The target was bacterial cyclic pyranopterin monophosphate synthase, an enzyme of molybdenum cofactor biosynthesis. Its binding site was a largely nonpolar helical surface bordered by strands and loops.

Target sequence: MGNGHGGHRNPPRRGSCTSKGISLSYSPPSATYTHTVPDRLSHLDEAGNARMVDVGAKEATDRRAVARAVVRMAPETAATVERGDAPKGDVISTARIAGIQGAKRTADLIPLCHPLPLSFVDIAIAIDAPLGELTLTAEARTSGQTGVEMEAMTACAVAALTVYDMVKGIERGVEVGPVTLLEKTGGKEDWRA

Starting sequence of the 63-residue minibinder: EELTVEELRERLIEPTPEVVSMDIQLFERDGSNILRMVFKDKDGNTVFTVEIEDDEEVFGLSQ

Structure prediction before any mutation:
């Protein structure tokens, strides 16, 4: 094919690929987080020196994570969403679908994540229309050696951004608050906010 | 030295054990829409940041 595509690729969409437009910067955390950067170009079995790469020492367990975000809007906008009257359609159902798909694409969005087979993903959206608040809670599960906190947070983020996008024609000032991890279990140590 | 996504993954198998939150920022830069996700630890310090250009395309939010 000489007509503009070589027939190979991860599935392109409108000319994009999985690595397109993604950048990563890494900032050292506070003193409570240490990170040994390997000098070697390969991660082959540098046990103890690459604390972040020793996957072989972890047990395969049932891994679970829960994340939450709050989207804030005018009470009138929240009531419109609750009634299902938004111009772009059913905001709640669309946001849940997008968030679930976002969880499955976490490795495409966050380069430091490996692809994980998720056994469960769900997003609950609660509306408090008088307060103008939508609370999104995402749960992700897998069986494996790697936790799913990034997948839960990505599900929340994508769902919240979908809410924002679907209502921005009604209200430009919609705020997407931070995504926070509420709990993760099944790793070396359970964690709860 | 600029690394591909796959090279970064090979160097870091479990990159983010301390991350407990993500701030979401949307803005325009040089005519492009930028989604910036700032991942933070329990003390509010930035652990790493991901920027995605043309966020509607990446998330499938557009029709």
């Amino acid at each position: 094919m000489g007509n503009g595509h070589g027939g190979h690729r991860n599935p392109p969409r409108r000319g994009s690929c999985t690595s397109k437009g993604i950048s990563l910067s890494y900032s050292p955390p506070s003193a409570t987080y240490t990170h040994t950067v390997p000098d070697r170009l390969s991660h082959l079995d540098e046990a103890g020196n690459a604390r972040m790469v020793d996957v072989g020492a972890k047990e395969a367990t049932d891994r679970r994570a829960v994340a939450r975000a709050v989207v804030r809007m005018a009470p009138e906008t929240a009531a419109t969403v609750e009634r299902g009257d938004a111009p772009k359609g059913d905001v709640i159902s669309t946001a849940r679908i997008a968030g679930i798909q976002g969880a499955k694409r976490t490795a495409d969005l966050i380069p430091l994540c490996h692809p994980l087979p998720l056994s469960f993903v769900d997003i609950a959206i609660a509306i408090d229309a008088p307060l103008g608040e939508l609370t999104l809670t995402a749960e992700a599960r897998t069986s494996g050696q790697t936790g799913v906190e990034m997948e839960a947070m990505t599900a929340c983020a994508v769902a919240a951004l979908t809410v924002y996008d679907m209502v921005k024609g009604i209200e430009r000032g919609v705020e997407v608050g931070p995504v926070t991890l509420l709990e993760k279990t099944g790793g070396k140590e359970d964690w709860r906010a | 030295e600029e690394l591909t996504v796959e090279e970064l993954r090979e160097r870091l198998i479990e990159p983010t054990p301390e991350v407990v939150s993500m701030d979401i920022q949307l803005f325009e830069r040089d005519g492009s829409n930028i989604l910036r996700m700032v991942f933070k630890d329990k003390d509010g310090n930035t652990v790493f940041t991901v920027e995605i250009e043309d966020d509607e395309e990446v998330f499938g939010l557009s029709q």

All structures and binding effects described here, however plausible, were computed rather than measured. Each variant was compared with the parent sequence, the best design up to that point, and its swaps were carried forward only if predicted binding improved.

The L61F swap replaced a binder loop leucine that rested against target Leu161. By the model's reckoning, the variant was about as good a binder as the parent sequence. The binder shifted, but Phe61 met the same target residue, so the ring apparently added little.

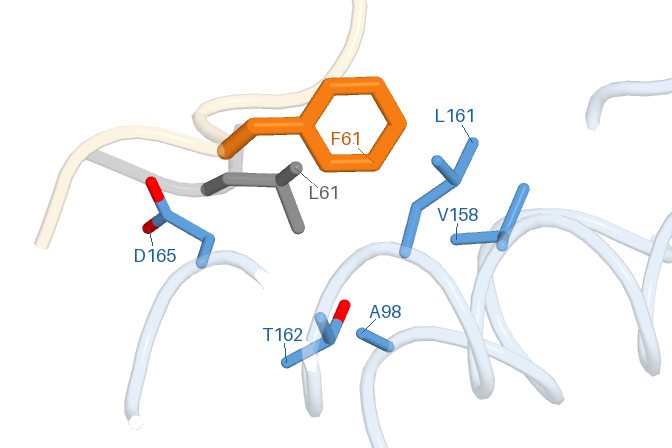
L61F is shown with target Val158, Leu161, Thr162 and Asp165, with the old side chain gray, the new one orange and target residues blue. Here and below, any dashes link polar atoms that lie close in one sampled model; a bond that most other predictions lack is treated as absent in the text.

E14N altered a binder loop glutamate that formed a salt bridge with target Lys58. This form was predicted to grip the target less tightly. The binder moved and Asn14 made no lasting contact, probably because a neutral amide could not replace the charge pair.

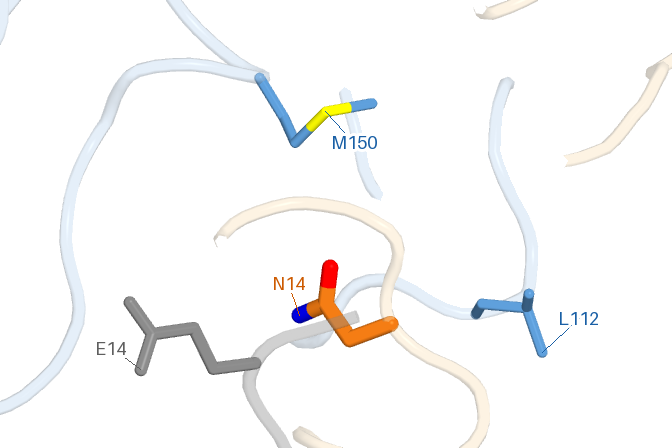
E14N is shown with target Leu112 and Met150, the old binder overlaid on the new pose.

I24F changed an isoleucine in the binder's first strand that nestled against target Ala157, Leu161 and Val176. Predicted binding dropped sharply. The complex could not be modelled reliably, leaving the new contacts unknown, but the ring may have been too bulky for this space.

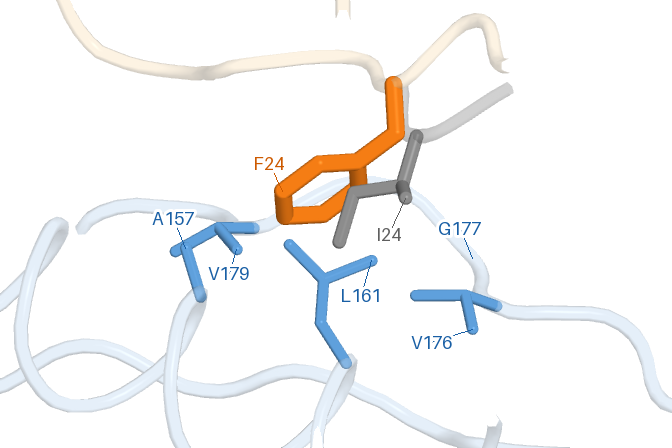
I24F is shown with target Ala157, Leu161 and Val176.

F59L replaced a phenylalanine in the binder's second helix that touched target Leu109, Val158 and Leu161. The model rated this variant a stronger binder, and it became the parent sequence. Leu59 retained only Leu109, but the binder shifted, bringing its Val5, Leu8 and Glu53 against target Leu24, Tyr26 and Gly21, respectively. The smaller side chain may have allowed a better overall fit.

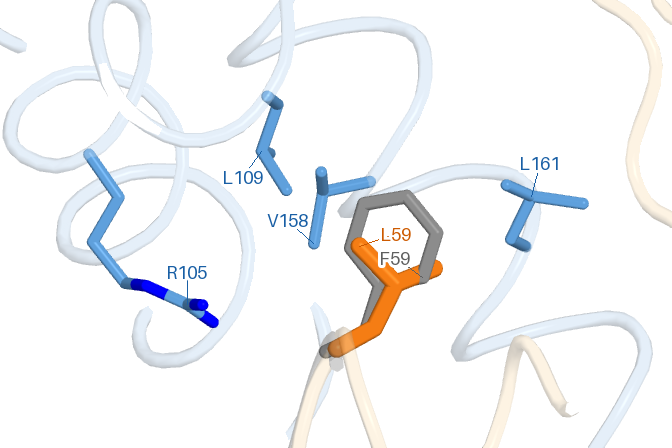
F59L is shown with target Arg105, Leu109, Val158 and Leu161.

V47L lengthened a side chain in the binder's third strand that only grazed target Tyr26. This form was expected to grip about as tightly as the parent sequence. Leu47 made a backbone hydrogen bond with target Ser27 while binder Val5 left target Leu24, changes that may have offset each other.

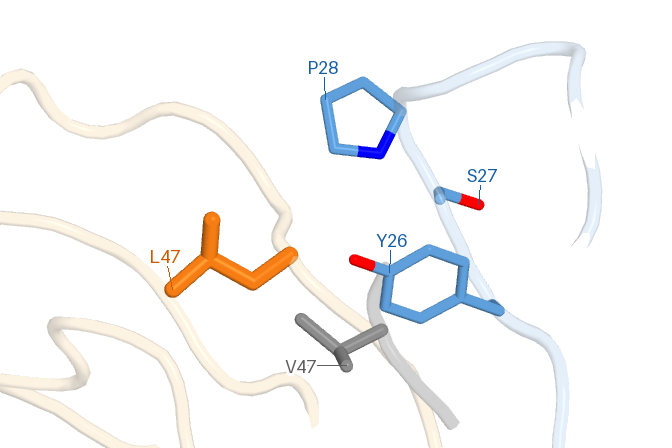
V47L is shown with target Tyr26, Ser27 and Pro28.

E14N was tried again with Leu59 in place, where binder Glu14 paired with target Lys58 but also lay near the like-charged target Glu149. Computed binding dropped. In the shifted complex Asn14 only brushed Lys58, suggesting that losing the salt bridge outweighed any relief from repulsion.

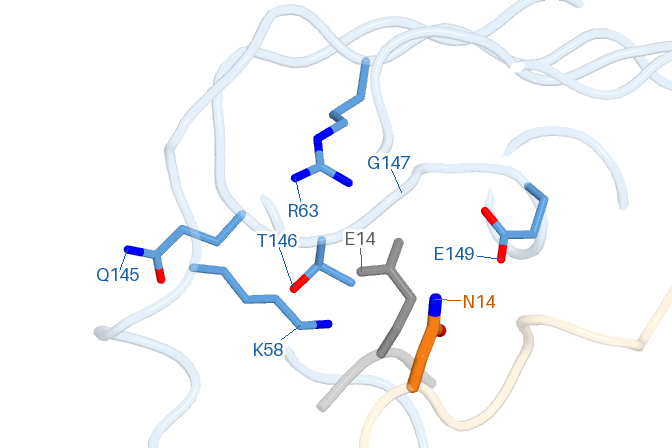
E14N is shown with target Lys58, Gln145 and Glu149.

E14N/V47L/D55W combined two earlier swaps with one at binder Asp55, a second-helix residue with no stable target contact. By the model's reckoning, this variant was a stronger binder, and all three swaps entered the parent sequence. Trp55 lay against target Leu161 and Tyr164, Leu47 bonded to the backbone of target Ser27, and Asn14 skimmed target Glu149. As the binder resettled, its Glu10 paired with target Lys58 and its Arg9 and Thr16 gained contacts, while its Val5 and Leu8 lost theirs. Since neither E14N nor V47L had helped alone, burial of nonpolar surface by tryptophan was the likeliest explanation, although D55W was not tested separately.

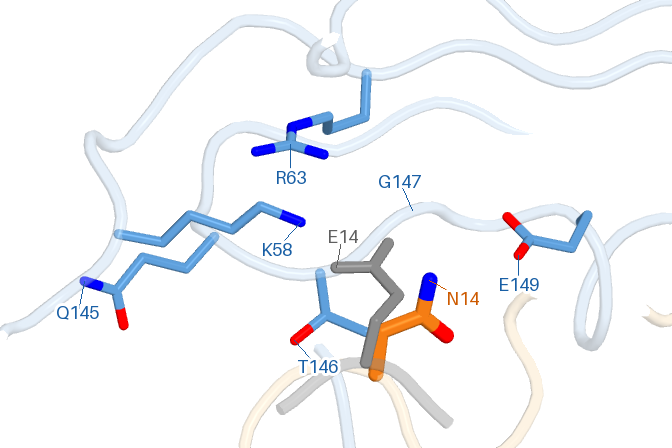
E14N in the triple variant is shown with target Lys58, Thr146 and Glu149.

V5H/N14Y/L61Y changed binder Val5, now clear of the target, Asn14, which skimmed target Glu149, and Leu61, which now lay against target Thr162 and Asp165. The modelled grip was about equally tight. Tyr14 reached target His114, Tyr61 added a contact with target Leu161 and hydrogen bonding to Thr162, and His5 stayed free. Losses elsewhere, including the salt bridge from binder Glu10, may have cancelled these gains.

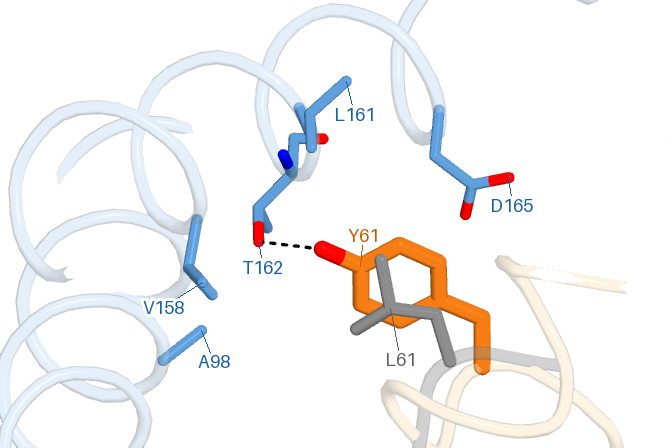
L61Y is shown with target Leu161, Thr162 and Asp165.

R9W/F39I/W55I replaced binder Arg9 (first helix, against target Val55 and Lys58), Phe39 (second strand, against target Ile110 and Met150) and Trp55 (against target Leu161 and Tyr164). Predicted binding fell steeply. The binder moved, neither Trp9 nor Ile55 held a contact, and Ile39 scarcely reached Met150. Removing large aromatic groups from the interface probably left it poorly filled, but no single swap could be blamed.

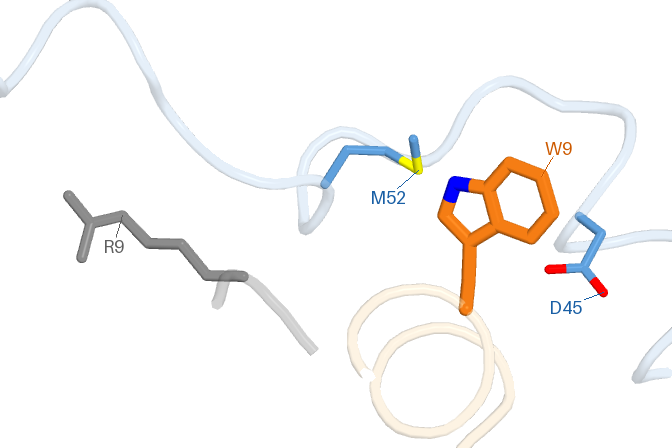
R9W is shown with target Asp45 and Met52, the old binder overlaid on the new pose.

E51D shortened a residue in the binder's third strand whose backbone paired with target Ser23. The model judged the variant about as good a binder as the parent sequence. Asp51 kept the hydrogen bond, which presumably depended little on side-chain length.

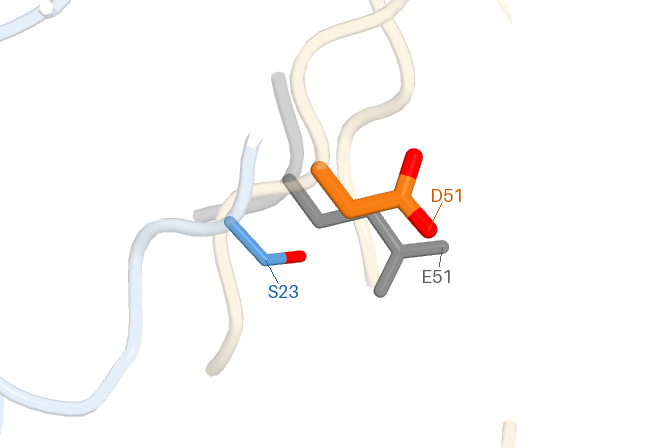
E51D is shown with target Ser23.

E2T/L3T/N14H altered binder loop residues Glu2, which had no steady partner, Leu3, which touched target Tyr33, and Asn14, near target Glu149. This form was predicted to grip about as tightly. The binder shifted and none of the new residues kept a contact, suggesting that the replaced side chains had contributed little.

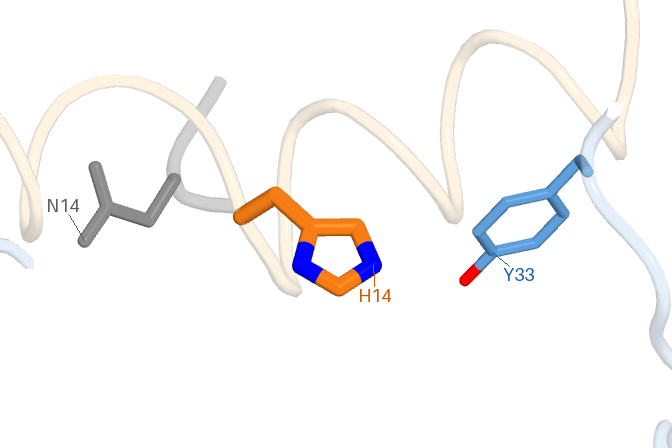
N14H is shown with target Tyr33, the old binder overlaid on the new pose.

L3N changed only the binder leucine beside target Tyr33. Computed binding stayed level. Asn3 made no lasting contact, so this nonpolar patch near the chain's end appeared dispensable.

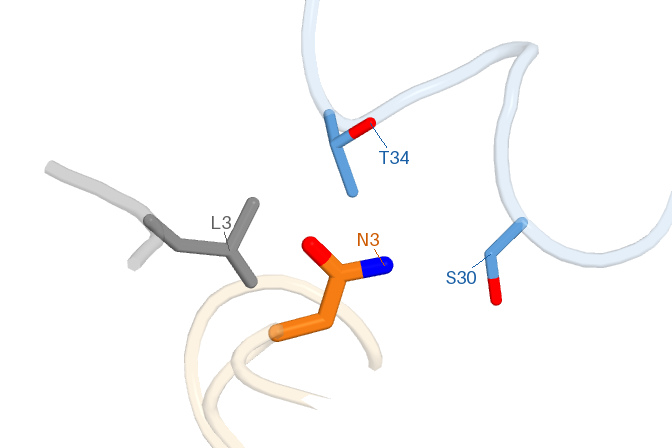
L3N is shown with target Ser30 and Thr34, the old binder overlaid on the new pose.

E1Q/E2D/L3V rewrote the binder's amino terminus, where the Glu1 backbone hydrogen-bonded to target Thr34, Glu2 was free and Leu3 met target Tyr33. In the model, the variant bound about as well as the parent sequence. None of the new residues engaged the target, again pointing to a minor role for this segment.

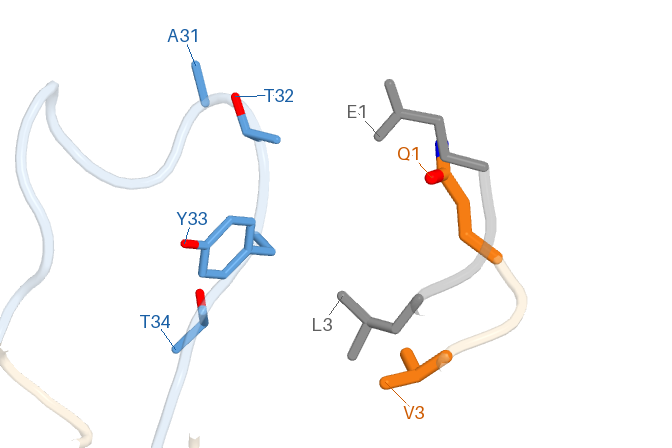
E1Q and L3V are shown with target Ala31, Thr32, Tyr33 and Thr34.

R11N/F48R/I52D replaced the binder's unengaged first-helix Arg11 and its third-strand residues Phe48, set against target Leu24, Tyr26 and Leu112, and Ile52, set against target Ile22. This form was predicted to grip far less tightly. In the shifted complex, Arg48 hydrogen-bonded to the backbone of target Pro111, while Asn11 and Asp52 held no contact. Charged groups probably suited this greasy surface poorly, although the swaps were not separated.

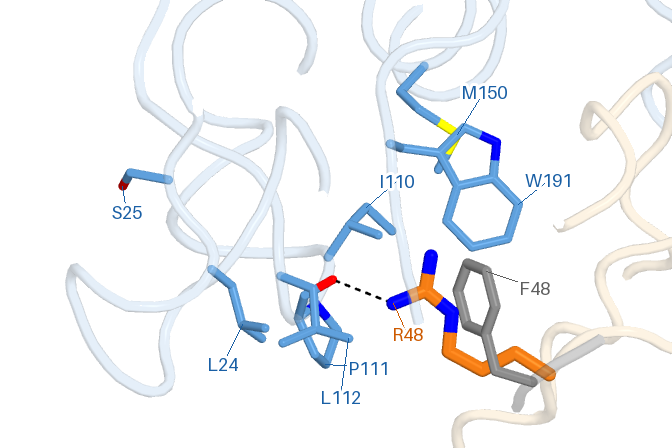
F48R is shown with target Leu24, Pro111 and Leu112.

L47T changed the binder leucine whose backbone paired with target Ser27. Modelled binding held roughly level. Contacts elsewhere rearranged, but Thr47 preserved the pairing. Together with the V47L result, this suggested that the side chain here mattered little.

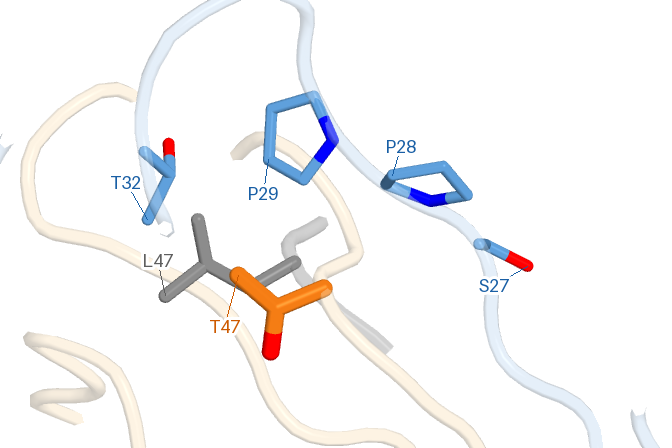
L47T is shown with target Ser27, Pro28 and Pro29.

W55L replaced the binder tryptophan that spanned target Leu161 and Tyr164. By the model's reckoning, the variant was a weaker binder than the parent sequence. Leu55 reached Leu161 but not Tyr164, and the binder shifted. This single swap supported a role for the broad indole ring, whose reach aspartate and isoleucine had also lacked.

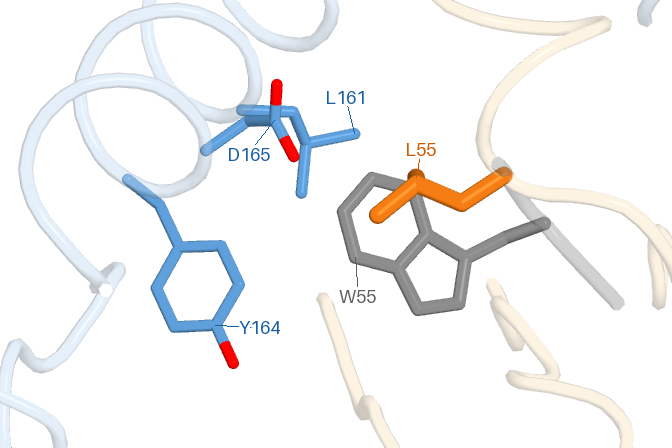
W55L is shown with target Leu161, Tyr164 and Asp165.

R11D/S21R/L26M changed the binder's free Arg11 and its first-strand residues Ser21, against target Thr180, and Leu26, against target Leu161 and Tyr164. The predicted grip was about as tight as before. Asp11 grazed target Tyr33, Arg21 moved to target Pro178, and Met26 kept the leucine's partners while adding target Val176. Contacts with target Val55 and Lys58 were lost as the binder moved, possibly balancing any gain.

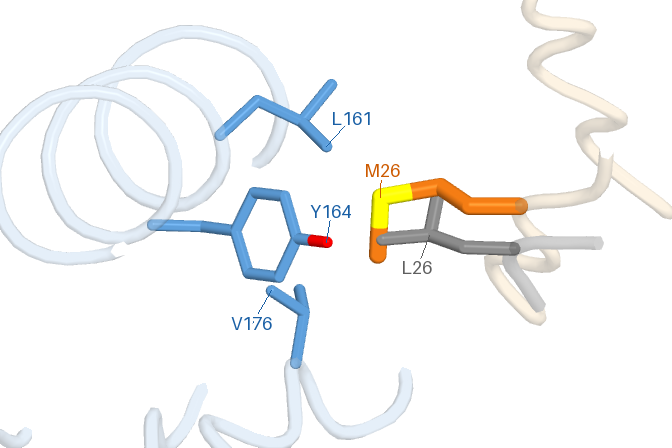
L26M is shown with target Leu161, Tyr164 and Val176.

The best design overall carried E14N/V47L/D55W/F59L. It was predicted to bind far better than the starting design, and its interface was modelled with confidence.

Final sequence: EELTVEELRERLINPTPEVVSMDIQLFERDGSNILRMVFKDKDGNTLFTVEIEDWEEVLGLSQ

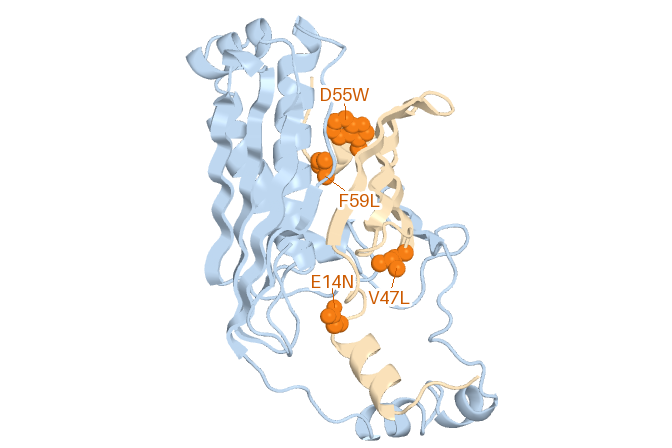
The whole final complex is shown with the target pale blue, the binder pale orange and the side chains that differ from the start as orange spheres.

The predictions favored a binder that paired its strands with the target's and covered the helical surface with fitted nonpolar side chains. Binder positions 20 and 22 made backbone bonds to target Leu181 and Val179, and positions 47, 49, 51 and 53 did so along target Gly21 to Ser27. In the binder, the favored side chains were tryptophan at 55, spanning target Leu161 and Tyr164, and aliphatic residues at 24 (isoleucine) and 59 (leucine). Combined swaps suggested, less directly, keeping aromatic rings at 39 and 48 and a hydrophobic residue at 52.

An acid at binder position 14 was preferred while it paired with target Lys58, whereas the later salt bridge from binder Glu10 was often lost without predicted cost. Binder positions 1 to 3, 47, 51 and 61 tolerated the swaps tried. The predictions argued against phenylalanine at 24 or 59, a smaller residue at 55 and, probably, charges at 48 and 52.